# Fitting a nanobody to an acidic, aromatic face of an ABM domain

This site on an ABM domain-containing protein from a Candidatus Bathyarchaeota archaeon mixes two kinds of chemistry. Tyrosines and other largely nonpolar side chains offer surface to bury, but they lie among many glutamates, whose charges are costly to take out of water. A binder has to cover the first group while accommodating the second.

Target sequence: MFIVVYHYKVPPEKAREYVLLERRAMEICLEHGCLGIELYRDAEDPSHWMEIERFRDEEHYLKVREAVEGDERMKRLYEEFANLIDVERCEAEKRIYLRML

Starting nanobody sequence: QVQLQESGGGLVQAGGSLRLSCAASGQPRRIDVMGWFRQAPGKEREFVALIVLKIGFTYYADSVQGRFTISRDNAETTVYLQMNSLKPEDTAVYYCAARDDGSLKAFLNFDYWGQGTQVTVSS

Here is the predicted structure of the unmutated complex.
């Protein structure tokens, strides 16, 4: 199991719109073979979000990523994402985890 | 390892234009996003523009929207920054940057950086 975790911020007033956008993005990723995607909001800071994406291994992750990044439907989603989120002002982190048990 | 090399900087009068280039080498096919940042003396580095190479999505800082255009060559290994209507406040070292994650959720986290090219706009 190979897990990619993103931490980022979404303005709380945009949360509903963001969830709808993210559902569409998740469908594309799942169609290309992602094993699962989970989206969480911090219990105390409503602007802080965590996204977990699951893959078999690194090779699988790279294949799915390449397929998603080449999917023409992603261009519209990138545009909608950039209209919802101030890309310049958002802090974000990416971490990769390997299953140990 | 990805290496980035900027070119095209120089001295130009206010209202003028410059075109910057950034060539990726090493393993350029692993790069999904390229962009430009700039840093004026005594200031923090700031975002200018990015492009998602495979699909051509572009995004600009508010301060350059409508004046600057980022583009890529057909091989997707070189990006350009066309800078029009230049102002003295555009004076900075311009850095090319790249990352191997196409997700916008990586935001402005870039993994590879060029050495920078000086742009000076005289009044």
């Amino acid at each position: 199991m190979f897990i990619v975790v993103y931490h980022y911020k979404v303005p709380p007033e945009k949360a509903r719109e963001y969830v709808l956008l993210e559902r569409r993005a998740m469908e594309i990723c799942l169609e290309h073979g992602c094993l699962g995607i989970e989206l969480y909001r911090d219990a105390e800071d409503p602007s802080h979000w965590m996204e977990i994406e699951r893959f078999r291994d690194e090779e699988h992750y790279l294949k799915v990523r390449e397929a998603v990044e080449g999917d023409e439907r992603m261009k519209r989603l990138y545009e909608e994402f950039a209209n919802l989120i101030d890309v310049e002002r958002c802090e974000a982190e990416k971490r990769i985890y390997l299953r140990m048990l | 390892q990805v290496q980035l090399q900027e070119s095209g900087g120089g001295l130009v009068q206010a209202g003028g234009s410059l075109r910057l280039s950034c060539a990726a080498s090493g393993q350029p096919r692993r790069i999904d996003v390229m962009g430009w940042f700039r840093q004026a003396p005594g200031k923090e580095r700031e975002f200018v523009a990015l492009i998602v190479l495979k699909i051509g999505f572009t995004y600009y800082a508010d301060s350059v929207q409508g004046r600057f255009t980022i583009s890529r060559d057909n091989a997707e290994t070189t990006v350009y920054l066309q800078m029009n209507s230049l102002k003295p406040e555009d004076t900075a070292v311009y850095y090319c940057a790249a990352r191997d994650d196409g997700s916008l959720k990586a935001f402005l986290n870039f993994d590879y950086w060029g050495q920078g090219t000086q742009v000076t706009v005289s009044s």

All structures and binding outcomes here are computed predictions, with none measured. Numbering runs sequentially along each chain, without an antibody scheme. Mutated residues always belong to the nanobody, and the residues they touch belong to the target.

## CDR3 and its neighbours across helices and strands

The first mutant is Asp32Lys + Asp101Pro + Gly102Pro + Phe107Ile. In CDR1, Asp32 pairs with target Arg65. In CDR3, Asp101 engages Tyr6 and Lys94, the Gly102 backbone hydrogen-bonds to Glu69 and Tyr78, and Phe107 covers a patch around Phe81. Predicted binding is weaker. Lys32 finds Glu66, but Pro101 loses the strand contacts and Ile107 touches only Tyr78. Either loss could contribute.

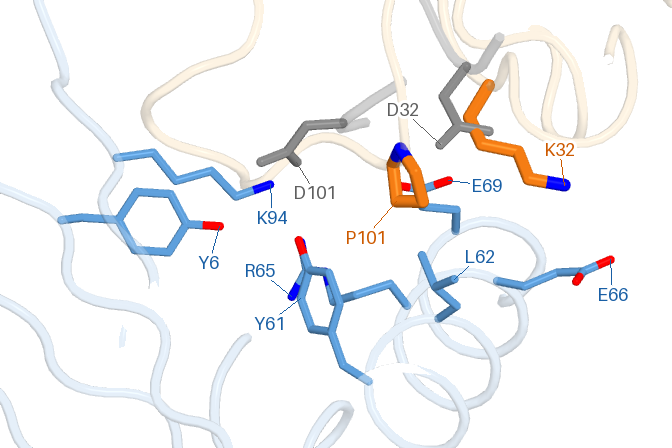
Asp101Pro and Asp32Lys near target Tyr6, Arg65, Glu66 and Lys94, with old side chains gray, new ones orange and target residues blue. Here and below, any dashes link polar atoms that lie close in one sampled model; the text follows the consensus of the predictions, so the two can differ.

Phe57Ile + Asp100Leu + Phe107Leu + Leu108Pro also starts from the original. Phe57 in CDR2 rests on target Tyr78 and Glu79, the Asp100 backbone bonds to Arg65, and Phe107 and Leu108 share Val87. The modelled interface deteriorates sharply. No reliable binding arrangement emerges, so contacts cannot identify the cause.

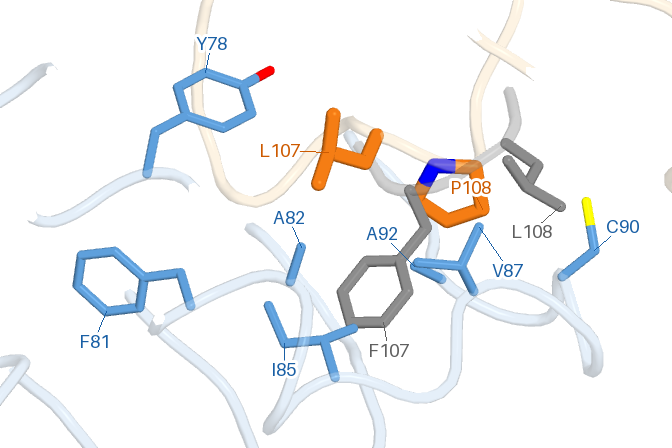
Phe107Leu and Leu108Pro with target Phe81, Ile85, Val87 and Cys90.

Gly102Glu + Ser103Ala + Phe107Arg + Asn109Asp changes the glycine beside target Glu69, the serine against Tyr6, the ring on Phe81 and the amide bonded to the Ala92 backbone. Predicted binding is much weaker, and the nanobody's placement is uncertain. New charges at a nonpolar patch and near glutamates are plausible liabilities.

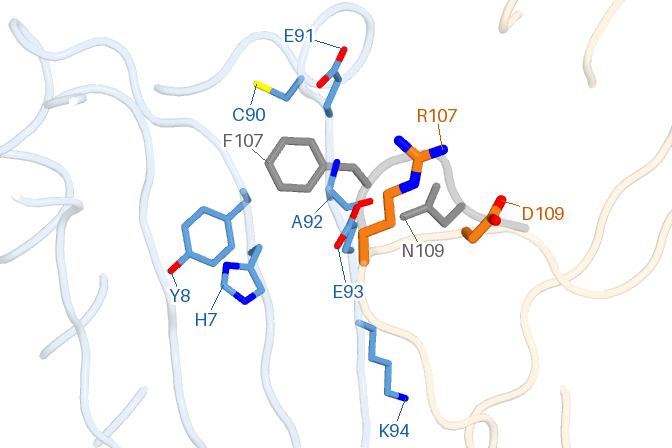
Phe107Arg and Asn109Asp, overlaid on the earlier design's pose, near target Tyr8, Glu91 and Ala92.

In Ile55Met + Tyr59Thr + Asp101Tyr + Leu108Phe, the outgoing CDR2 isoleucine touches target Met74, Lys75 and Tyr78. Tyr59 and Leu108 meet Val87, while Asp101 pairs with Lys94. The combination is predicted to be very harmful. Tyrosine cannot replace that salt bridge, but without a trustworthy complex the explanation stays open.

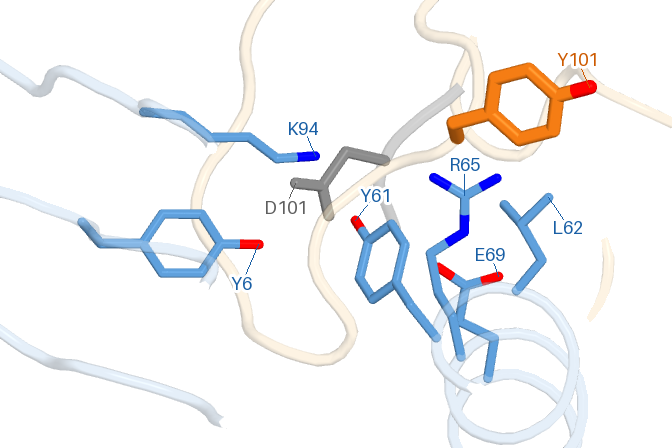
Asp101Tyr, superimposed on the earlier design's pose, with target Tyr6, Arg65 and Lys94.

Leu104Ile reshapes a CDR3 side chain lying against target Tyr78 and Phe81. Predicted binding is essentially unchanged. Isoleucine reaches the same rings, suggesting that the position of the branch matters little. The starting design remains the current lead.

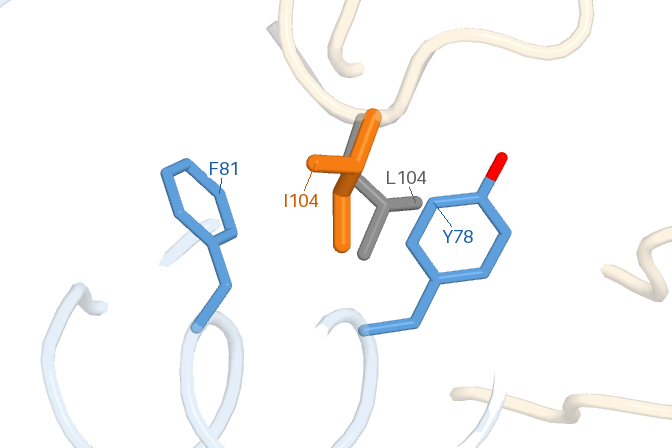
Leu104Ile beside target Tyr78 and Phe81.

## CDR1 beside the charged helix

Asp32Ser removes a carboxylate that forms a salt bridge with target Arg65 and also sits close to Glu69. The modelled interface improves, and this mutant becomes the current lead. Ser32 hydrogen-bonds to Glu69. Replacing a repulsion with a neutral polar contact probably outweighs the lost bridge, so a charge is best judged by all its neighbours.

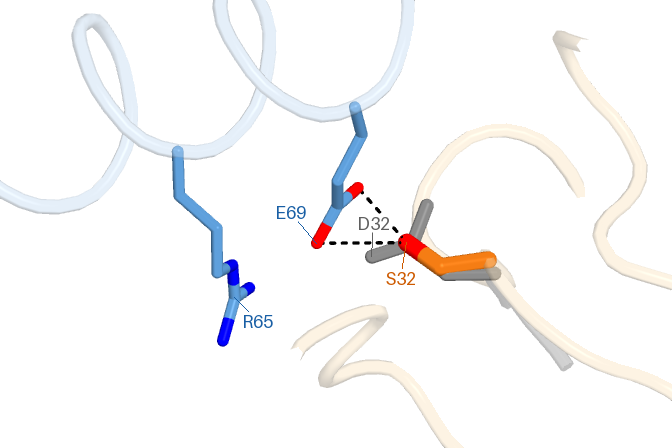
Asp32Ser with target Arg65 and Glu69.

## The aromatic centre and its rim

Tyr59Gln + Leu104Val + Lys105Leu + Phe107Trp alters packing against target Ala82 and Val87 (Tyr59) and Phe81 (Leu104 and Phe107). Lys105 in CDR3 lies along target Tyr6 and Tyr8 and pairs with Glu22 and Glu51. Predicted binding is far weaker. Leu105 touches Tyr8 and Tyr18 but cannot form salt bridges, Gln59 only grazes its partners, and Trp107 leaves Ile85 and Cys90. Both charge pairing and packing may suffer.

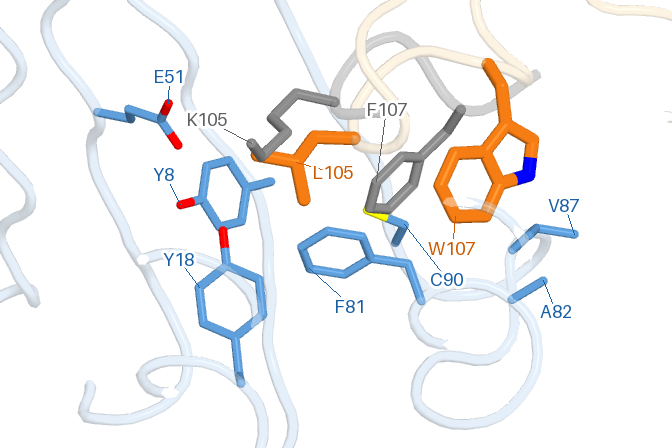
Lys105Leu and Phe107Trp among target Tyr8, Tyr18, Glu51, Phe81 and Val87.

Ala106Asn enlarges a CDR3 residue that has no consistent target partner. The mutation is predicted to be harmless, though without benefit, and is not kept. Asn106 merely brushes Tyr6 and Ala92, apparently too lightly to matter in this setting.

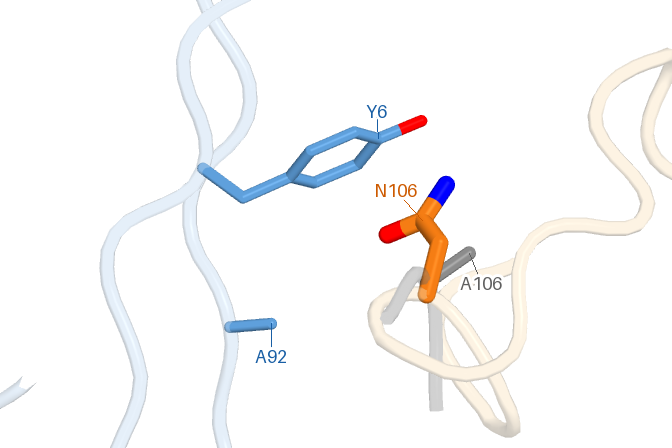
Ala106Asn near target Tyr6 and Ala92.

Next comes Arg30Tyr + Phe57Pro + Asp100Gly + Leu104Phe. Arg30 in CDR1 skims target Leu62, Phe57 and Leu104 share Tyr78, and Asp100 now forms a salt bridge with Arg65. The modelled interface deteriorates badly. Phe104 reaches Met74, but Gly100 nearly lets go of Arg65 and Pro57 loses Glu79. Proline and glycine may also disturb the loop backbones.

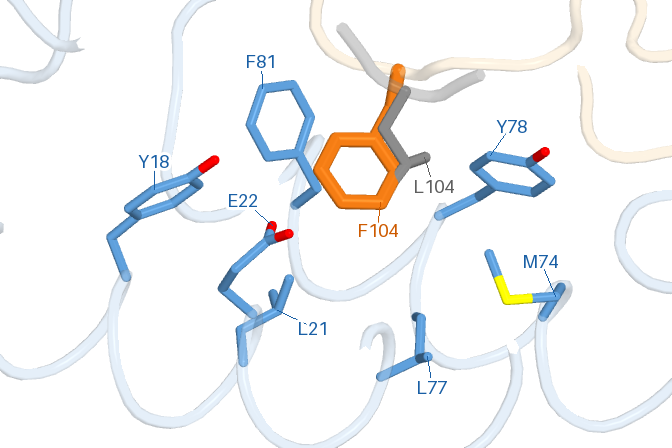
Leu104Phe with target Met74, Tyr78 and Phe81.

Phe57Trp + Asp101Tyr + Gly102Ile + Lys105Arg replaces residues that contact, respectively, target Tyr78 and Glu79, Tyr6 and Lys94, Glu69 and Tyr78, and Glu22 and Glu51. Predicted binding is weaker. Trp57 adds a hydrogen bond to Glu79, but Tyr101 moves to Arg65, Ile102 has no stable partner, and Arg105 misses both glutamates. Keeping a positive charge evidently does not guarantee keeping its salt bridges.

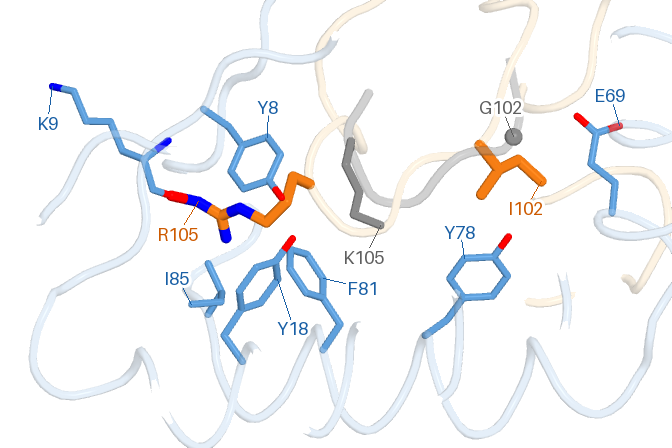
Lys105Arg and Gly102Ile with target Tyr8, Lys9, Tyr18, Glu69 and Tyr78.

In Phe57His + Gly102Met + Leu104Val + Phe107Tyr, the first three positions all contact target Tyr78, while Phe107 lies on Phe81, Ile85 and Cys90. This set is predicted to be strongly harmful. Tyr107 touches only Val87, His57 loses Glu79, and the nanobody's unchanged Lys54 separates from target Glu66. The disruption seems to spread beyond the mutated positions.

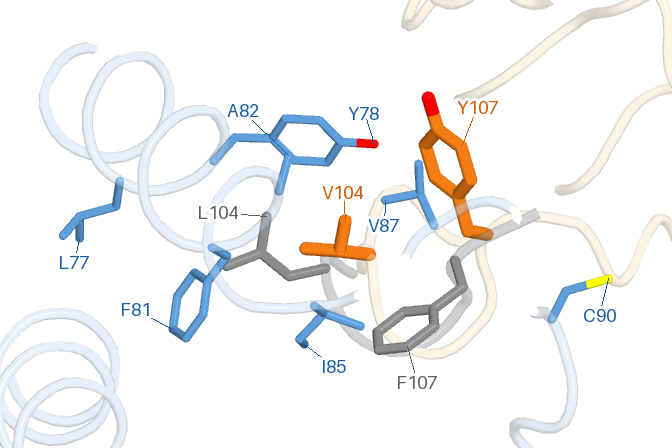
Phe107Tyr and Leu104Val with target Tyr78, Phe81, Ile85 and Val87.

## CDR2 along the helices and CDR3 at the target loop

Ser32Ala + Lys54Arg + Gly102Ala + Phe107Leu changes the serine and glycine bonded to target Glu69, the CDR2 lysine paired with Glu66, and the ring on Phe81. Predicted binding holds about level, and the current lead stays. Arg54 retains the salt bridge, Ala102 keeps the Tyr78 bond, Ala32 scarcely reaches Glu69, and Leu107 shifts to Tyr78. Small gains and losses may cancel.

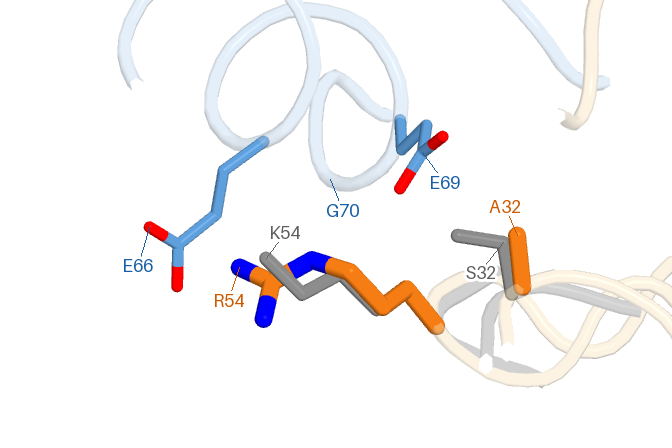
Lys54Arg and Ser32Ala beside target Glu66, Glu69 and Gly70.

Lys54Arg + Ile55Phe + Leu104Pro + Leu108Arg spans CDR2 and CDR3. Beforehand, Lys54 pairs with target Glu66, Ile55 touches Gly70, Met74, Lys75 and Tyr78, Leu104 meets Tyr78 and Phe81, and Leu108 rests on Val87 and Glu88. Predicted binding is stronger, and all four mutations join Ser32 in the current lead.

Phe55 extends its packing to target Glu69 and Glu72, Pro104 adds Met74, and Arg108 hydrogen-bonds to the Glu88 backbone. Nanobody Tyr59, Ala61 and Asp62 also gain contact with Glu88, while Arg54 keeps only Gly70. Broader packing and a stiffer CDR3 could both help, but no single mutation can take the credit.

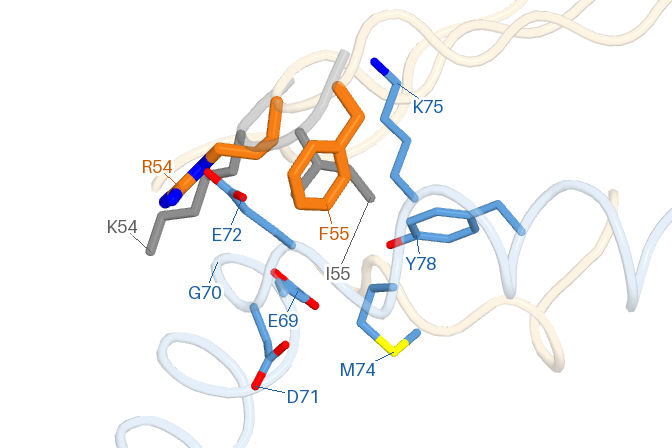
Ile55Phe and Lys54Arg with target Gly70, Glu72, Met74, Lys75 and Tyr78.

Ser32Lys + Phe55Ile + Pro104Met + Arg108Leu replaces the serine at target Glu69, the ring and proline on Met74, and the arginine at Glu88. The modelled interface deteriorates. Lys32 forms salt bridges with Glu66 and Glu69, yet Ile55 and Met104 miss Met74, and several unchanged nanobody residues withdraw from Glu88. The added charge pairs apparently cannot repay the lost packing.

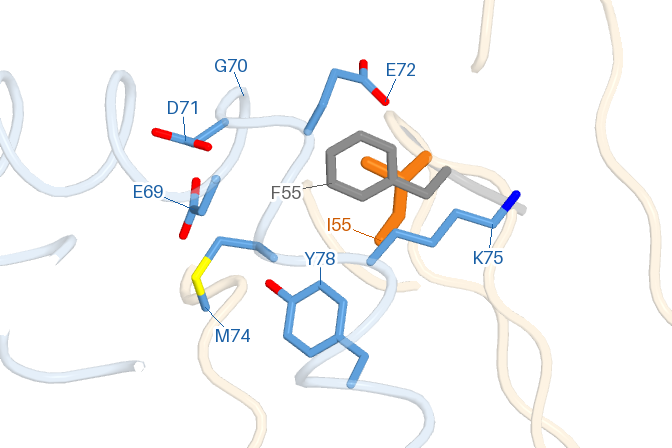
Phe55Ile near target Glu72, Met74, Lys75 and Tyr78.

## CDR3 and its polar partners

Lys105Phe puts a ring in place of the lysine that runs past target Tyr6, Tyr8 and Phe81 to Glu22 and Glu51. Predicted binding is much weaker. Phe105 keeps those aromatic neighbours but loses the salt bridges. This single mutation suggests that covering the glutamates without a countercharge is costly.

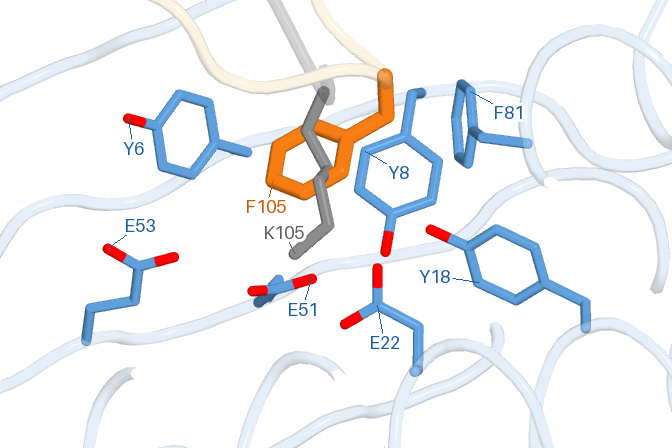
Lys105Phe among target Tyr6, Tyr8, Glu22, Glu51 and Phe81.

Ala106Asn returns on the current lead, where alanine lightly contacts target Tyr6 and Ala92. Here it is predicted to be very harmful. Asn106 presses against Tyr6, while nanobody Phe107 loses target Tyr8 and nanobody Asp62 loses its bridge to target Arg89. The loop may now have less room, which would explain why the earlier tolerance does not transfer.

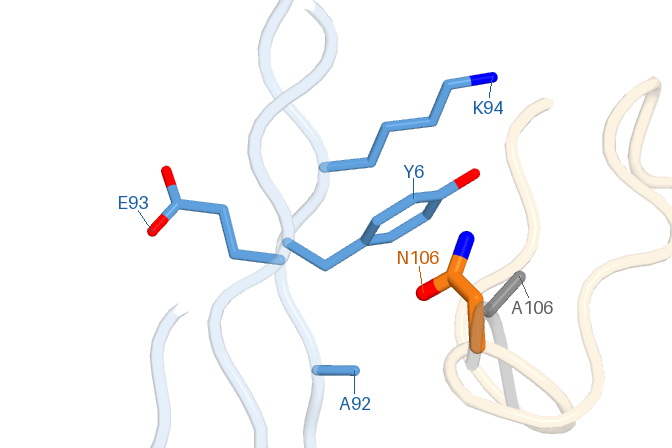
Ala106Asn with target Tyr6, Ala92, Glu93 and Lys94.

Gly102Ala adds a methyl group where the backbone bonds to target Glu69 and Tyr78. Weaker predicted binding follows. The Tyr78 bond disappears, and nanobody Phe55 and Pro104 both leave target Met74. The methyl probably nudges the loop, although the earlier neutral combination containing Ala102 suggests that the cost depends on context.

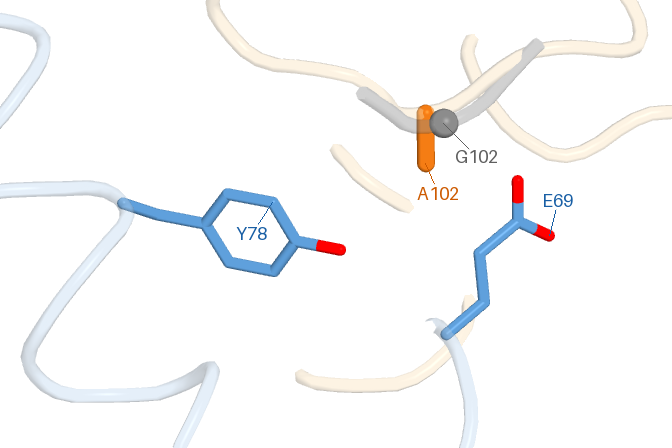
Gly102Ala beside target Glu69 and Tyr78.

Asn109Asp swaps a CDR3 amide, hydrogen-bonded to the backbone of target Ala92, for a carboxylate. The modelled interface deteriorates severely. Asp109 finds no lasting contact. Despite its similar shape, its side chain cannot donate a hydrogen bond, and its charge probably suits this acidic strand poorly.

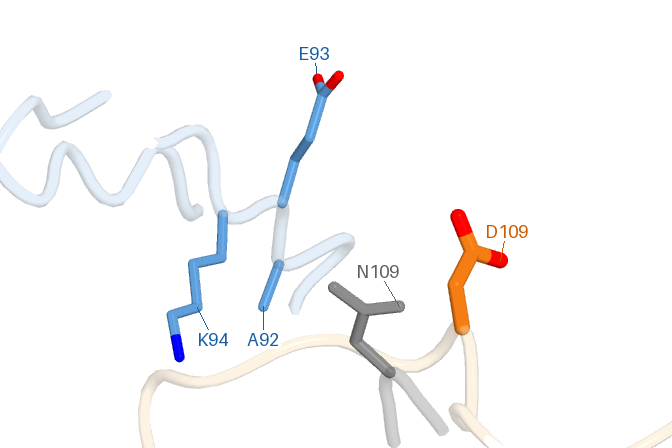
Asn109Asp near target Ala92, Glu93 and Lys94.

Asp100Glu lengthens the side chain paired with target Arg65 by one methylene. The mutation is predicted to be harmful. Glu100 only skims Arg65 and Glu69, suggesting that this salt bridge depends on reach as well as charge.

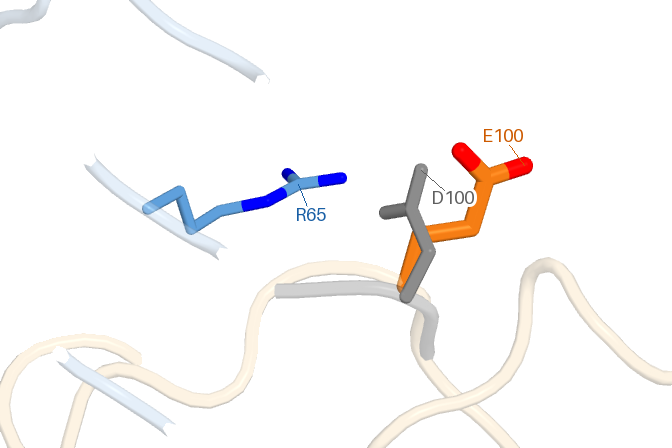
Asp100Glu with target Arg65.

## The interface as a whole

The best design is Asp32Ser + Lys54Arg + Ile55Phe + Leu104Pro + Leu108Arg. Its interface is confidently modelled, and its predicted binding is much stronger than that of the starting nanobody.

Final sequence: QVQLQESGGGLVQAGGSLRLSCAASGQPRRISVMGWFRQAPGKEREFVALIVLRFGFTYYADSVQGRFTISRDNAETTVYLQMNSLKPEDTAVYYCAARDDGSPKAFRNFDYWGQGTQVTVSS

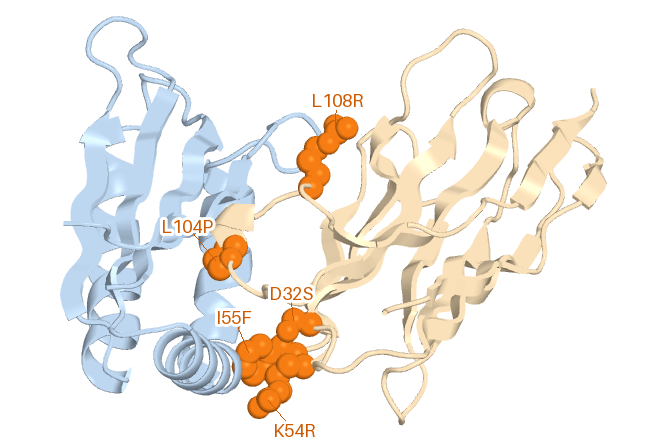
The final complex, with the target pale blue, the nanobody pale orange and side chains that differ from the start as orange spheres.

The predictions favor precisely placed polar groups in CDR3: lysine at 105 for target Glu22 and Glu51, asparagine at 109 for the Ala92 backbone, and the short aspartate at 100 for Arg65. In the final loop, Gly102 and Ala106 are best left small. In CDR1, neutral serine at 32 suits target Glu69 better than aspartate does.

Around these anchors, the favored design covers target Met74, Tyr78 and Phe81 with Phe55 and Pro104, and holds the Glu88 backbone with Arg108. These mutations, with Arg54, are supported only as a group. Nanobody Phe57, Tyr59 and Phe107 supply further packing and Asp101 pairs with target Lys94, though none is tested alone.

The predictions argue against trading the lysine at 105 for a hydrophobic residue, placing acids at 32 or 109, and crowding the small CDR3 positions. They also favor rechecking any tolerated mutation once its neighbours change.